Mutations in a minibinder against an excisionase family DNA binding protein

The starting design is a 90-residue minibinder that rests its first two helices, and the loops following them, against an excisionase family DNA binding protein from Actinomycetes. All structures and effects described here come from a prediction model, and real binding may differ.

Target sequence: METTTAAPALPDPQVRPTMTVPEAGRLLGLERAASYNAARRGEIPTITVGRRLLVPTAKLRALLGLDATDTAA

Starting design: QNHSYMSKEEVQQVIDFVFKEYSGVKDPEQIAYLMMQVIRDATADDPELVPQAFEILLELGAEAAAKMLGVSKSKFKKHIKKSYKKIFLQ

Co-folded model of the target and the binder:
Amino acid sequence: METTTAAPALPDPQVRPTMTVPEAGRLLGLERAASYNAARRGEIPTITVGRRLLVPTAKLRALLGLDATDTAA
Amino acid sequence: QNHSYMSKEEVQQVIDFVFKEYSGVKDPEQIAYLMMQVIRDATADDPELVPQAFEILLELGAEAAAKMLGVSKSKFKKHIKKSYKKIFLQ
């Protein structure tokens, strides 16, 4: 539990509303290809703008809160 | 296909996202800034599309902001232009 490799702090959604899929994946410790695979599987939350995938910052923050704990439900 | 471009539909998707995700934000300047940042991320691989996306956002974003926030279209366009300078010309 304790060695959180110092994950970079997630951006403030008021300052950064979205990020790219590789950026979000990097925060999760994923390489580029794994990040896109996770996004396609719905494991990283995305919205689409045309054919482009973006990651809403607020949704990524919520996901990581849910993934970090088994105790809420 | 020669579809390295930003359509009105794509820019409308940005507008809809911002108003949906930031429905509690009423400050037009903040809303314009959020929209322009999403445009930056959407055009990250194709920066040549930024002027086209910006022009579409001026039109569609101002229409949406007038409807959703009650701000004049002219005033919202000024906020978009200021955000463009802050994000892309800084």

On the binder's first helix, Glu10 and Val14 lie against target Val49, and Gln13 hydrogen bonds to the backbone of target Gly50. Binder Phe17 covers target Thr18, Ile47 and Pro56, while binder Glu21 forms a salt bridge with target Lys59. Binder Tyr22 and the second helix follow the target loop from Pro13 to Thr18, and binder Asp46 pairs with target Arg52. Each candidate is made from, and compared with, the best design so far, called the working design. Mutations always refer to the binder.

Arg40Met, on the second helix, is predicted to be tolerated, with no clear gain, and is not carried forward. Arginine places a positive charge near target Arg16, whereas neutral methionine only grazes that residue. Binder Tyr33 gains contact with target Val15, and binder Ala42 loses touch with target Val49. Any relief of charge repulsion appears small or offset.

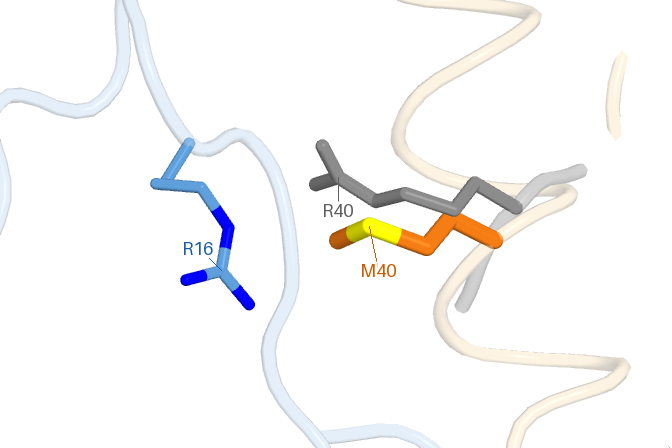
Arg40Met beside target Arg16, with the old side chain in gray, the new one in orange and target residues in blue. These views use one predicted model apiece and draw its polar contacts as dashes; only those that persist from model to model count as bonds in the text.

Leu34Ile with Asp46Gln underperforms in silico. On the second helix, leucine touches target Gln14 and Pro17, but isoleucine, which branches nearer the backbone, keeps only Pro17. In the following loop, glutamine reduces the salt bridge with target Arg52 to a hydrogen bond. Either loss could contribute, and the starting design stays in place.

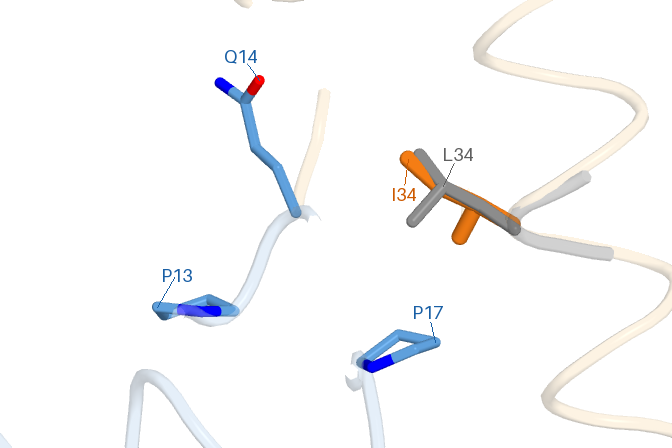
Leu34Ile with target Pro13, Gln14 and Pro17.

Glu21Trp with Gln37Val is predicted to be severely damaging. Tryptophan cannot reproduce the salt bridge to target Lys59, and valine lacks the amide with which Gln37, on the second helix, bonds to the backbone of target Val15. The model cannot place this binder reliably, so the new contacts are unknown and neither mutation can be singled out.

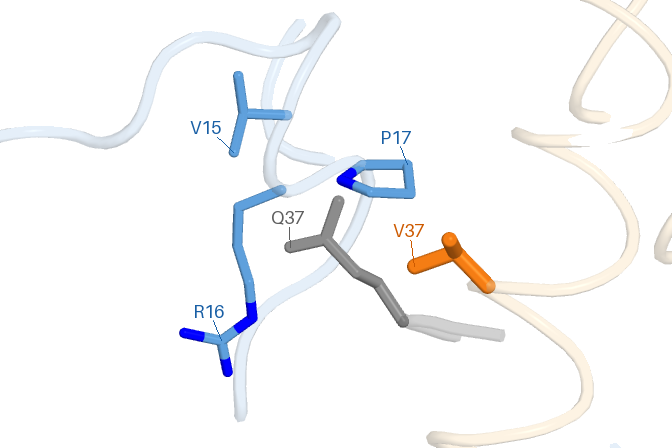
Gln37Val with target Val15, Arg16 and Pro17.

Phe17Met with Val38Thr is expected to reduce affinity sharply, and yields no dependable complex. The original residues approach target Thr18 from neighbouring helices, with Val38 also touching target Pro17. Exchanging a rigid ring for a flexible chain, and a methyl group for a hydroxyl, may undermine this shared, largely nonpolar patch.

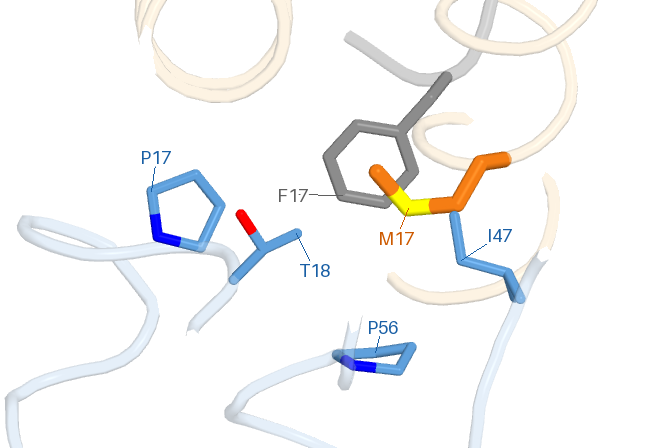
Phe17Met with target Pro17, Thr18, Ile47 and Pro56.

Phe17Arg alone is predicted to impair binding greatly. Of the ring's three partners, arginine retains only target Ile47, and it brings a positive charge near target Lys59. Binder Asp41 and Ala42 also lose contact with target Leu54 and Val49, respectively. This site seems to suit a broad hydrophobic surface better than a cation.

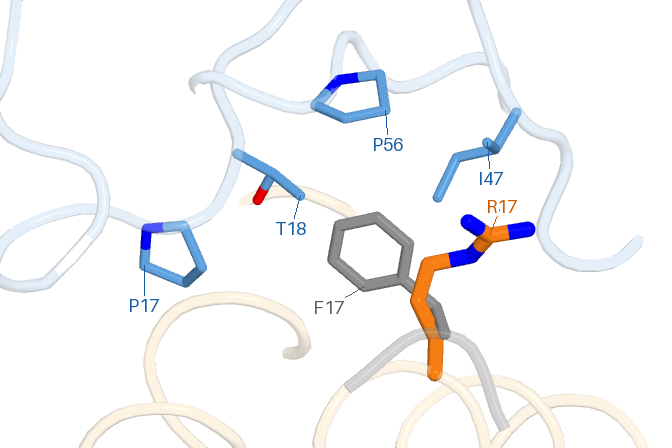
Phe17Arg with target Pro17, Thr18, Ile47 and Pro56.

Combining Glu10Leu and Glu21Tyr produces a candidate that underperforms heavily in silico. The first helix gives up two acids, one lying against target Val49 and Gly50 and the other paired with target Lys59. Lost charge complementarity is a plausible cause, but the binder's position is too uncertain to show what the replacements do.

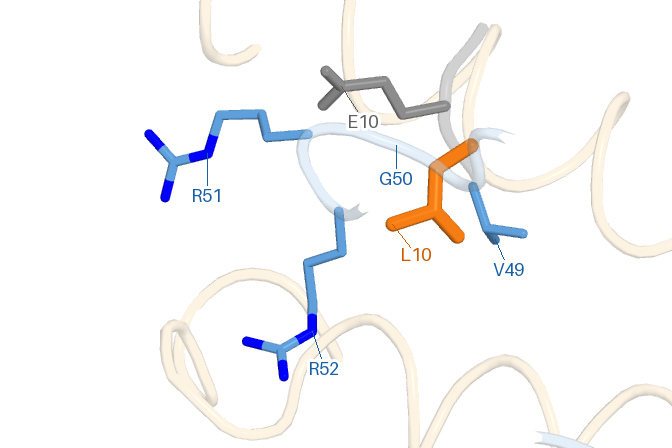
Glu10Leu with target Val49, Gly50, Arg51 and Arg52.

Binding is predicted to weaken greatly with Glu10Ile and Phe17Leu, and again no reliable arrangement emerges. Leucine preserves hydrophobicity at position 17 but may be too small to span target Thr18, Ile47 and Pro56. Its effect cannot be separated from that of isoleucine replacing the acid beside target Val49.

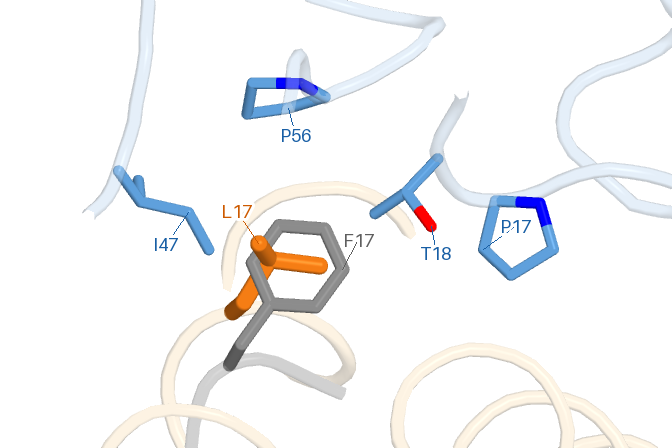
Phe17Leu with target Pro17, Thr18, Ile47 and Pro56.

Asp46Glu is expected to enhance affinity, and this candidate becomes the working design. The loop residue keeps its salt bridge with target Arg52, and binder Tyr5 gains a backbone hydrogen bond to the same arginine. The extra methylene may let the carboxylate reach its partner with less strain, allowing nearby parts of the binder to settle.

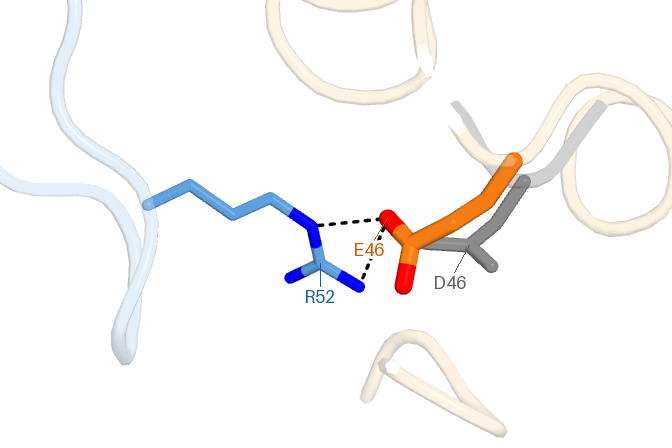
Asp46Glu with target Arg52.

Glu10Leu with Glu46Lys is predicted to impair binding. In the working design, both glutamates form salt bridges with target Arg52. Leucine preserves the contacts with target Val49 and Gly50 but cannot pair with a charge, while lysine puts its positive charge near target Arg51. The binder's Tyr5 bond and Val14 contact also disappear. A new backbone bond from binder Asp41 to Arg52 apparently does not compensate.

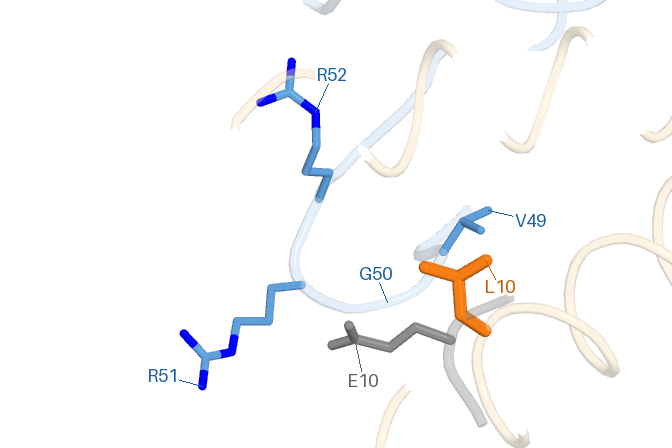
Glu10Leu with target Val49, Gly50, Arg51 and Arg52.

Asp41Glu, on the second helix, underperforms the working design in silico. Both acids pair with target Arg16, touch Leu54 and lie near the similarly charged Glu23. Only aspartate hydrogen bonds to target Thr18, which glutamate merely touches. Although binder Gln30 gains a bond to target Gln14, the result suggests that the shorter acid better fits this spot.

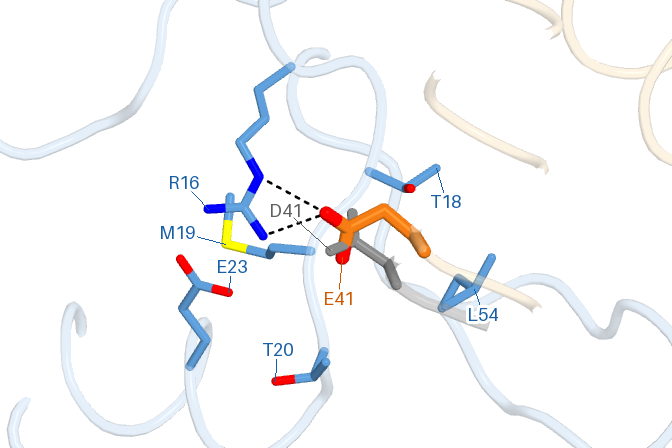
Asp41Glu with target Arg16, Thr18, Met19, Thr20, Glu23 and Leu54.

Glu48Gln, on the third helix, is expected to reduce affinity. Neither residue makes lasting contact with the target, and the only other change is that binder Asp41 no longer sits near target Glu23. The contacts do not explain this outcome.

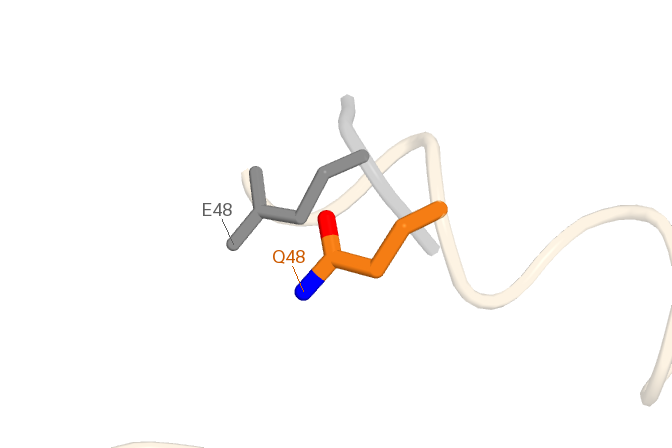
Glu48Gln, with no target residue near enough to be drawn.

Arg40Leu is predicted to weaken binding. In the working design, Arg40 leans against target Arg16 despite their matching charges, whereas leucine makes no consistent contact. Binder Gln37 also loses its bond to the backbone of target Val15. Since methionine was tolerated earlier, a long, unbranched side chain may matter more here than charge.

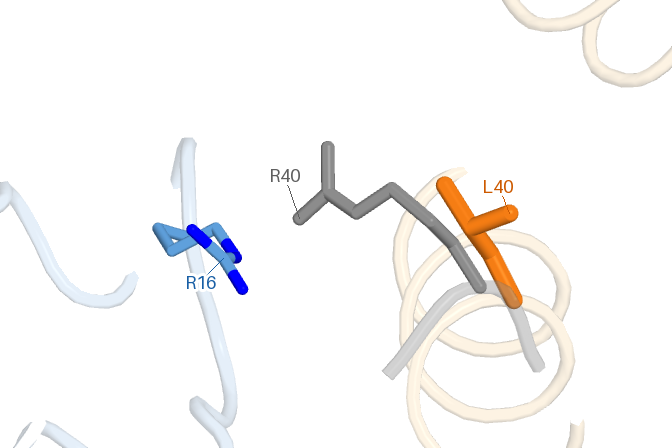
Arg40Leu with target Arg16.

Glu10Met is predicted to be damaging. Methionine lies against target Val49 and Gly50 as glutamate does, but the salt bridge with target Arg52 is gone, along with binder Tyr5's backbone bond to it. This single mutation suggests that nonpolar contact alone is insufficient at position 10, consistent with the paired leucine and isoleucine mutations.

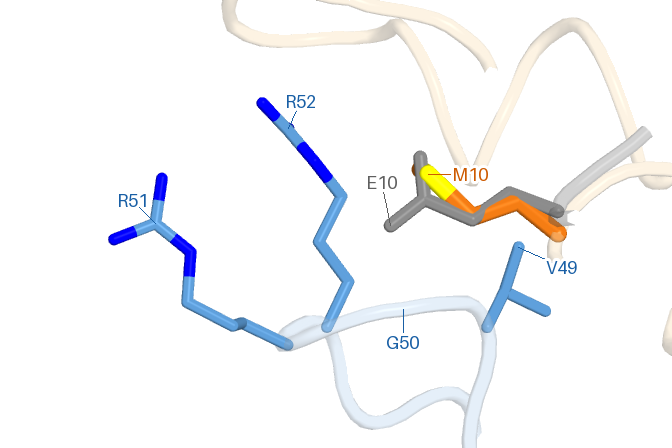
Glu10Met with target Val49, Gly50, Arg51 and Arg52.

With Phe17Gln, affinity is expected to fall steeply, and the model finds no trustworthy placement for the binder. A polar amide is probably a poor substitute for the ring over target Thr18, Ile47 and Pro56. As with arginine, the change at this one position is enough to cause a large predicted loss.

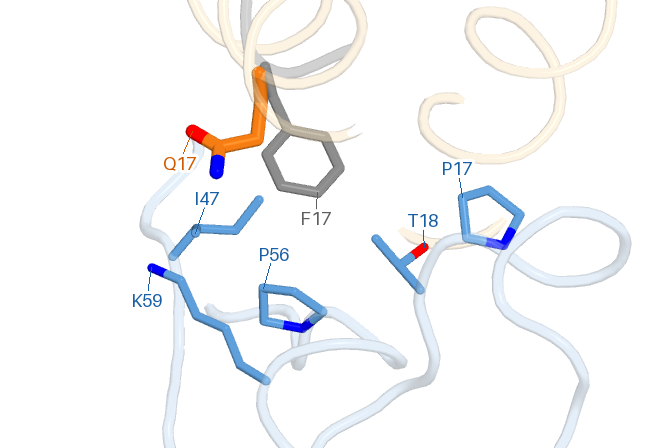
Phe17Gln with target Pro17, Thr18, Ile47, Pro56 and Lys59.

Leu34Gln with Glu46Lys underperforms in silico. Glutamine keeps contact with target Pro17 and adds a hydrogen bond to the backbone of target Gln14, but lysine forms no stable interaction. Target Arg52 loses its links to binder Glu46, Glu10 and Tyr5 and pairs with binder Asp45 instead, while Glu10 leaves target Val49. This rearrangement may outweigh any benefit at position 34, though the mutations are not separated.

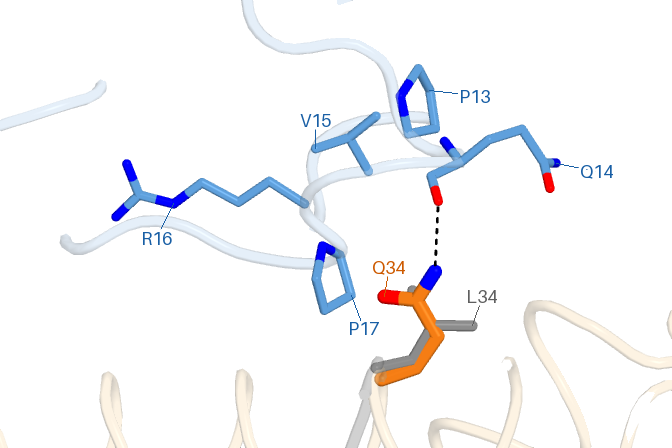
Leu34Gln with target Pro13, Gln14, Val15, Arg16 and Pro17.

Leu34Lys with Gln37Ser is predicted to improve binding, and both mutations join Glu46 in the working design. Lysine retains leucine's contacts with target Gln14 and Pro17 and adds hydrogen bonds to both the backbone and side chain of Gln14. Serine gives up the bond to target Val15 and only skims that loop, and the backbone bonds involving binder Tyr5 and Gln30 are lost. A hydrocarbon stem with a hydrogen-bonding tip plausibly suits position 34, but the gain belongs to the pair.

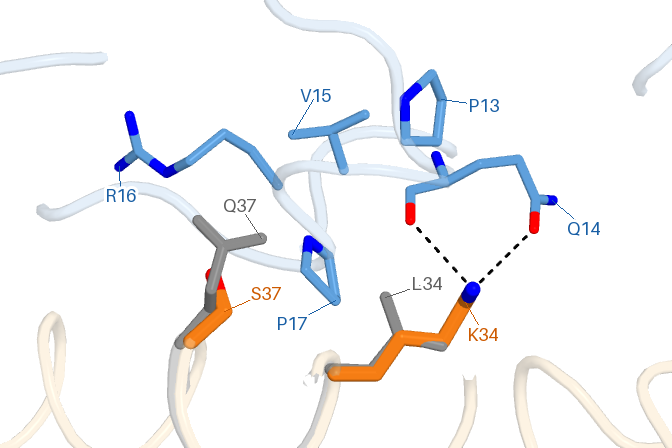
Leu34Lys and Gln37Ser with target Pro13, Gln14, Val15, Arg16 and Pro17.

Tyr22Ser, in the loop after the first helix, is predicted to be about neutral and is not kept. Tyrosine bonds to the backbone of target Pro13 and touches Pro13, Gln14 and Pro17, all of which serine relinquishes. The binder's Glu21 salt bridge and Lys34 backbone bond also lapse. New contacts from binder Gln30 to target Gln14 and from binder Asp41 to target Thr20 may compensate.

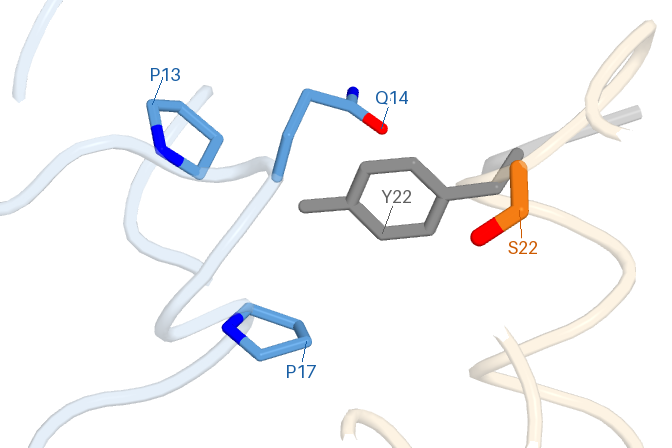
Tyr22Ser with target Pro13, Gln14 and Pro17.

Tyr22Trp is expected to reduce affinity severely. Tryptophan still touches target Pro13 and Gln14 but loses Pro17 and the hydrogen bond. Binder Glu21 parts from target Lys59 and binder Lys34 no longer lies against Gln14, although binder His3 and Tyr5 gain bonds to target Arg51 and Arg52. Because serine also sheds the tyrosine contacts and the Glu21 bridge without penalty, the larger ring's bulk is the likelier problem.

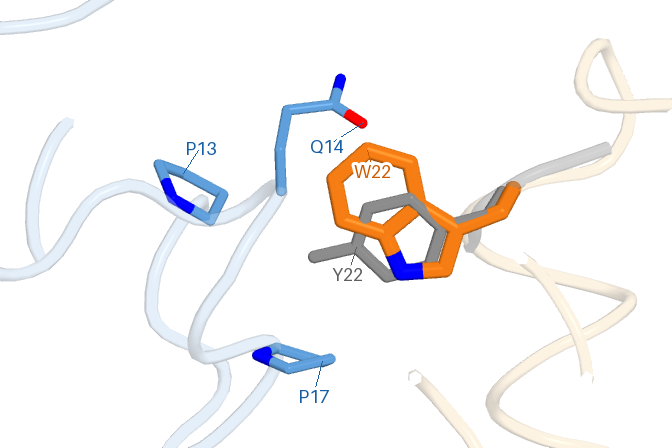
Tyr22Trp with target Pro13, Gln14 and Pro17.

Asp41Leu is predicted to be strongly damaging and leaves the binder's position unresolved. Aspartate touches target Met19 and Leu54, which might suit leucine, but leucine can neither pair with target Arg16 nor hydrogen bond to Thr18. Together with the glutamate result, this suggests that both charge and reach matter at position 41.

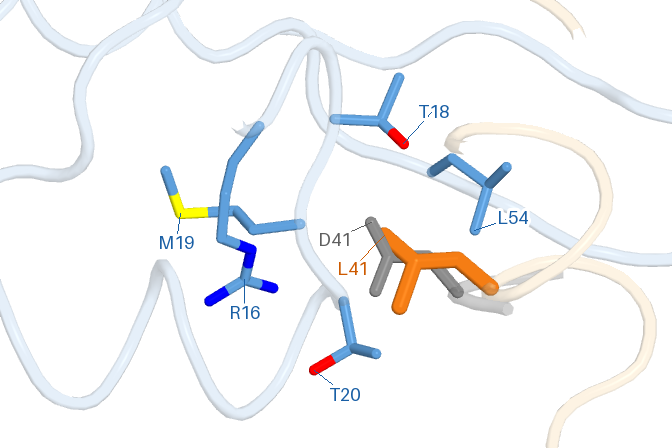
Asp41Leu with target Arg16, Thr18, Met19, Thr20 and Leu54.

The best design overall carries Leu34Lys, Gln37Ser and Asp46Glu. It outperforms the starting design in silico by a wide margin, and its interface is predicted with confidence.

Final design: QNHSYMSKEEVQQVIDFVFKEYSGVKDPEQIAYKMMSVIRDATADEPELVPQAFEILLELGAEAAAKMLGVSKSKFKKHIKKSYKKIFLQ

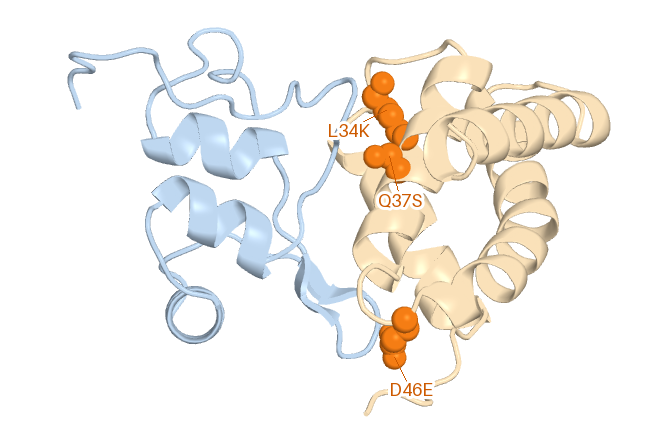
The whole final complex, with the target in pale blue, the binder in pale orange and the side chains that differ from the start as orange spheres.

For this target, the predictions favor a hydrophobic centre bordered by well-placed acids. The centre is binder Phe17, over target Thr18, Ile47 and Pro56, with binder Val38 alongside; every candidate replacing the phenylalanine fares far worse. Binder position 41 needs the short aspartate that joins target Arg16 and Thr18, and glutamates at positions 10 and 46 are favored for engaging target Arg52. Binder Glu21 complements target Lys59, although it is never mutated alone and its salt bridge can lapse without a net penalty.

Along the target loop at Gln14 and Pro17, the predictions favor binder Lys34 together with Ser37. Position 22 accepts tyrosine or serine, and position 40 accepts arginine or methionine. The changes to avoid are tryptophan at 22, leucine at 40, neutralizing Glu48, placing positive charge near target Lys59 or Arg51, and trading the acids that meet the target's arginines for hydrophobic side chains.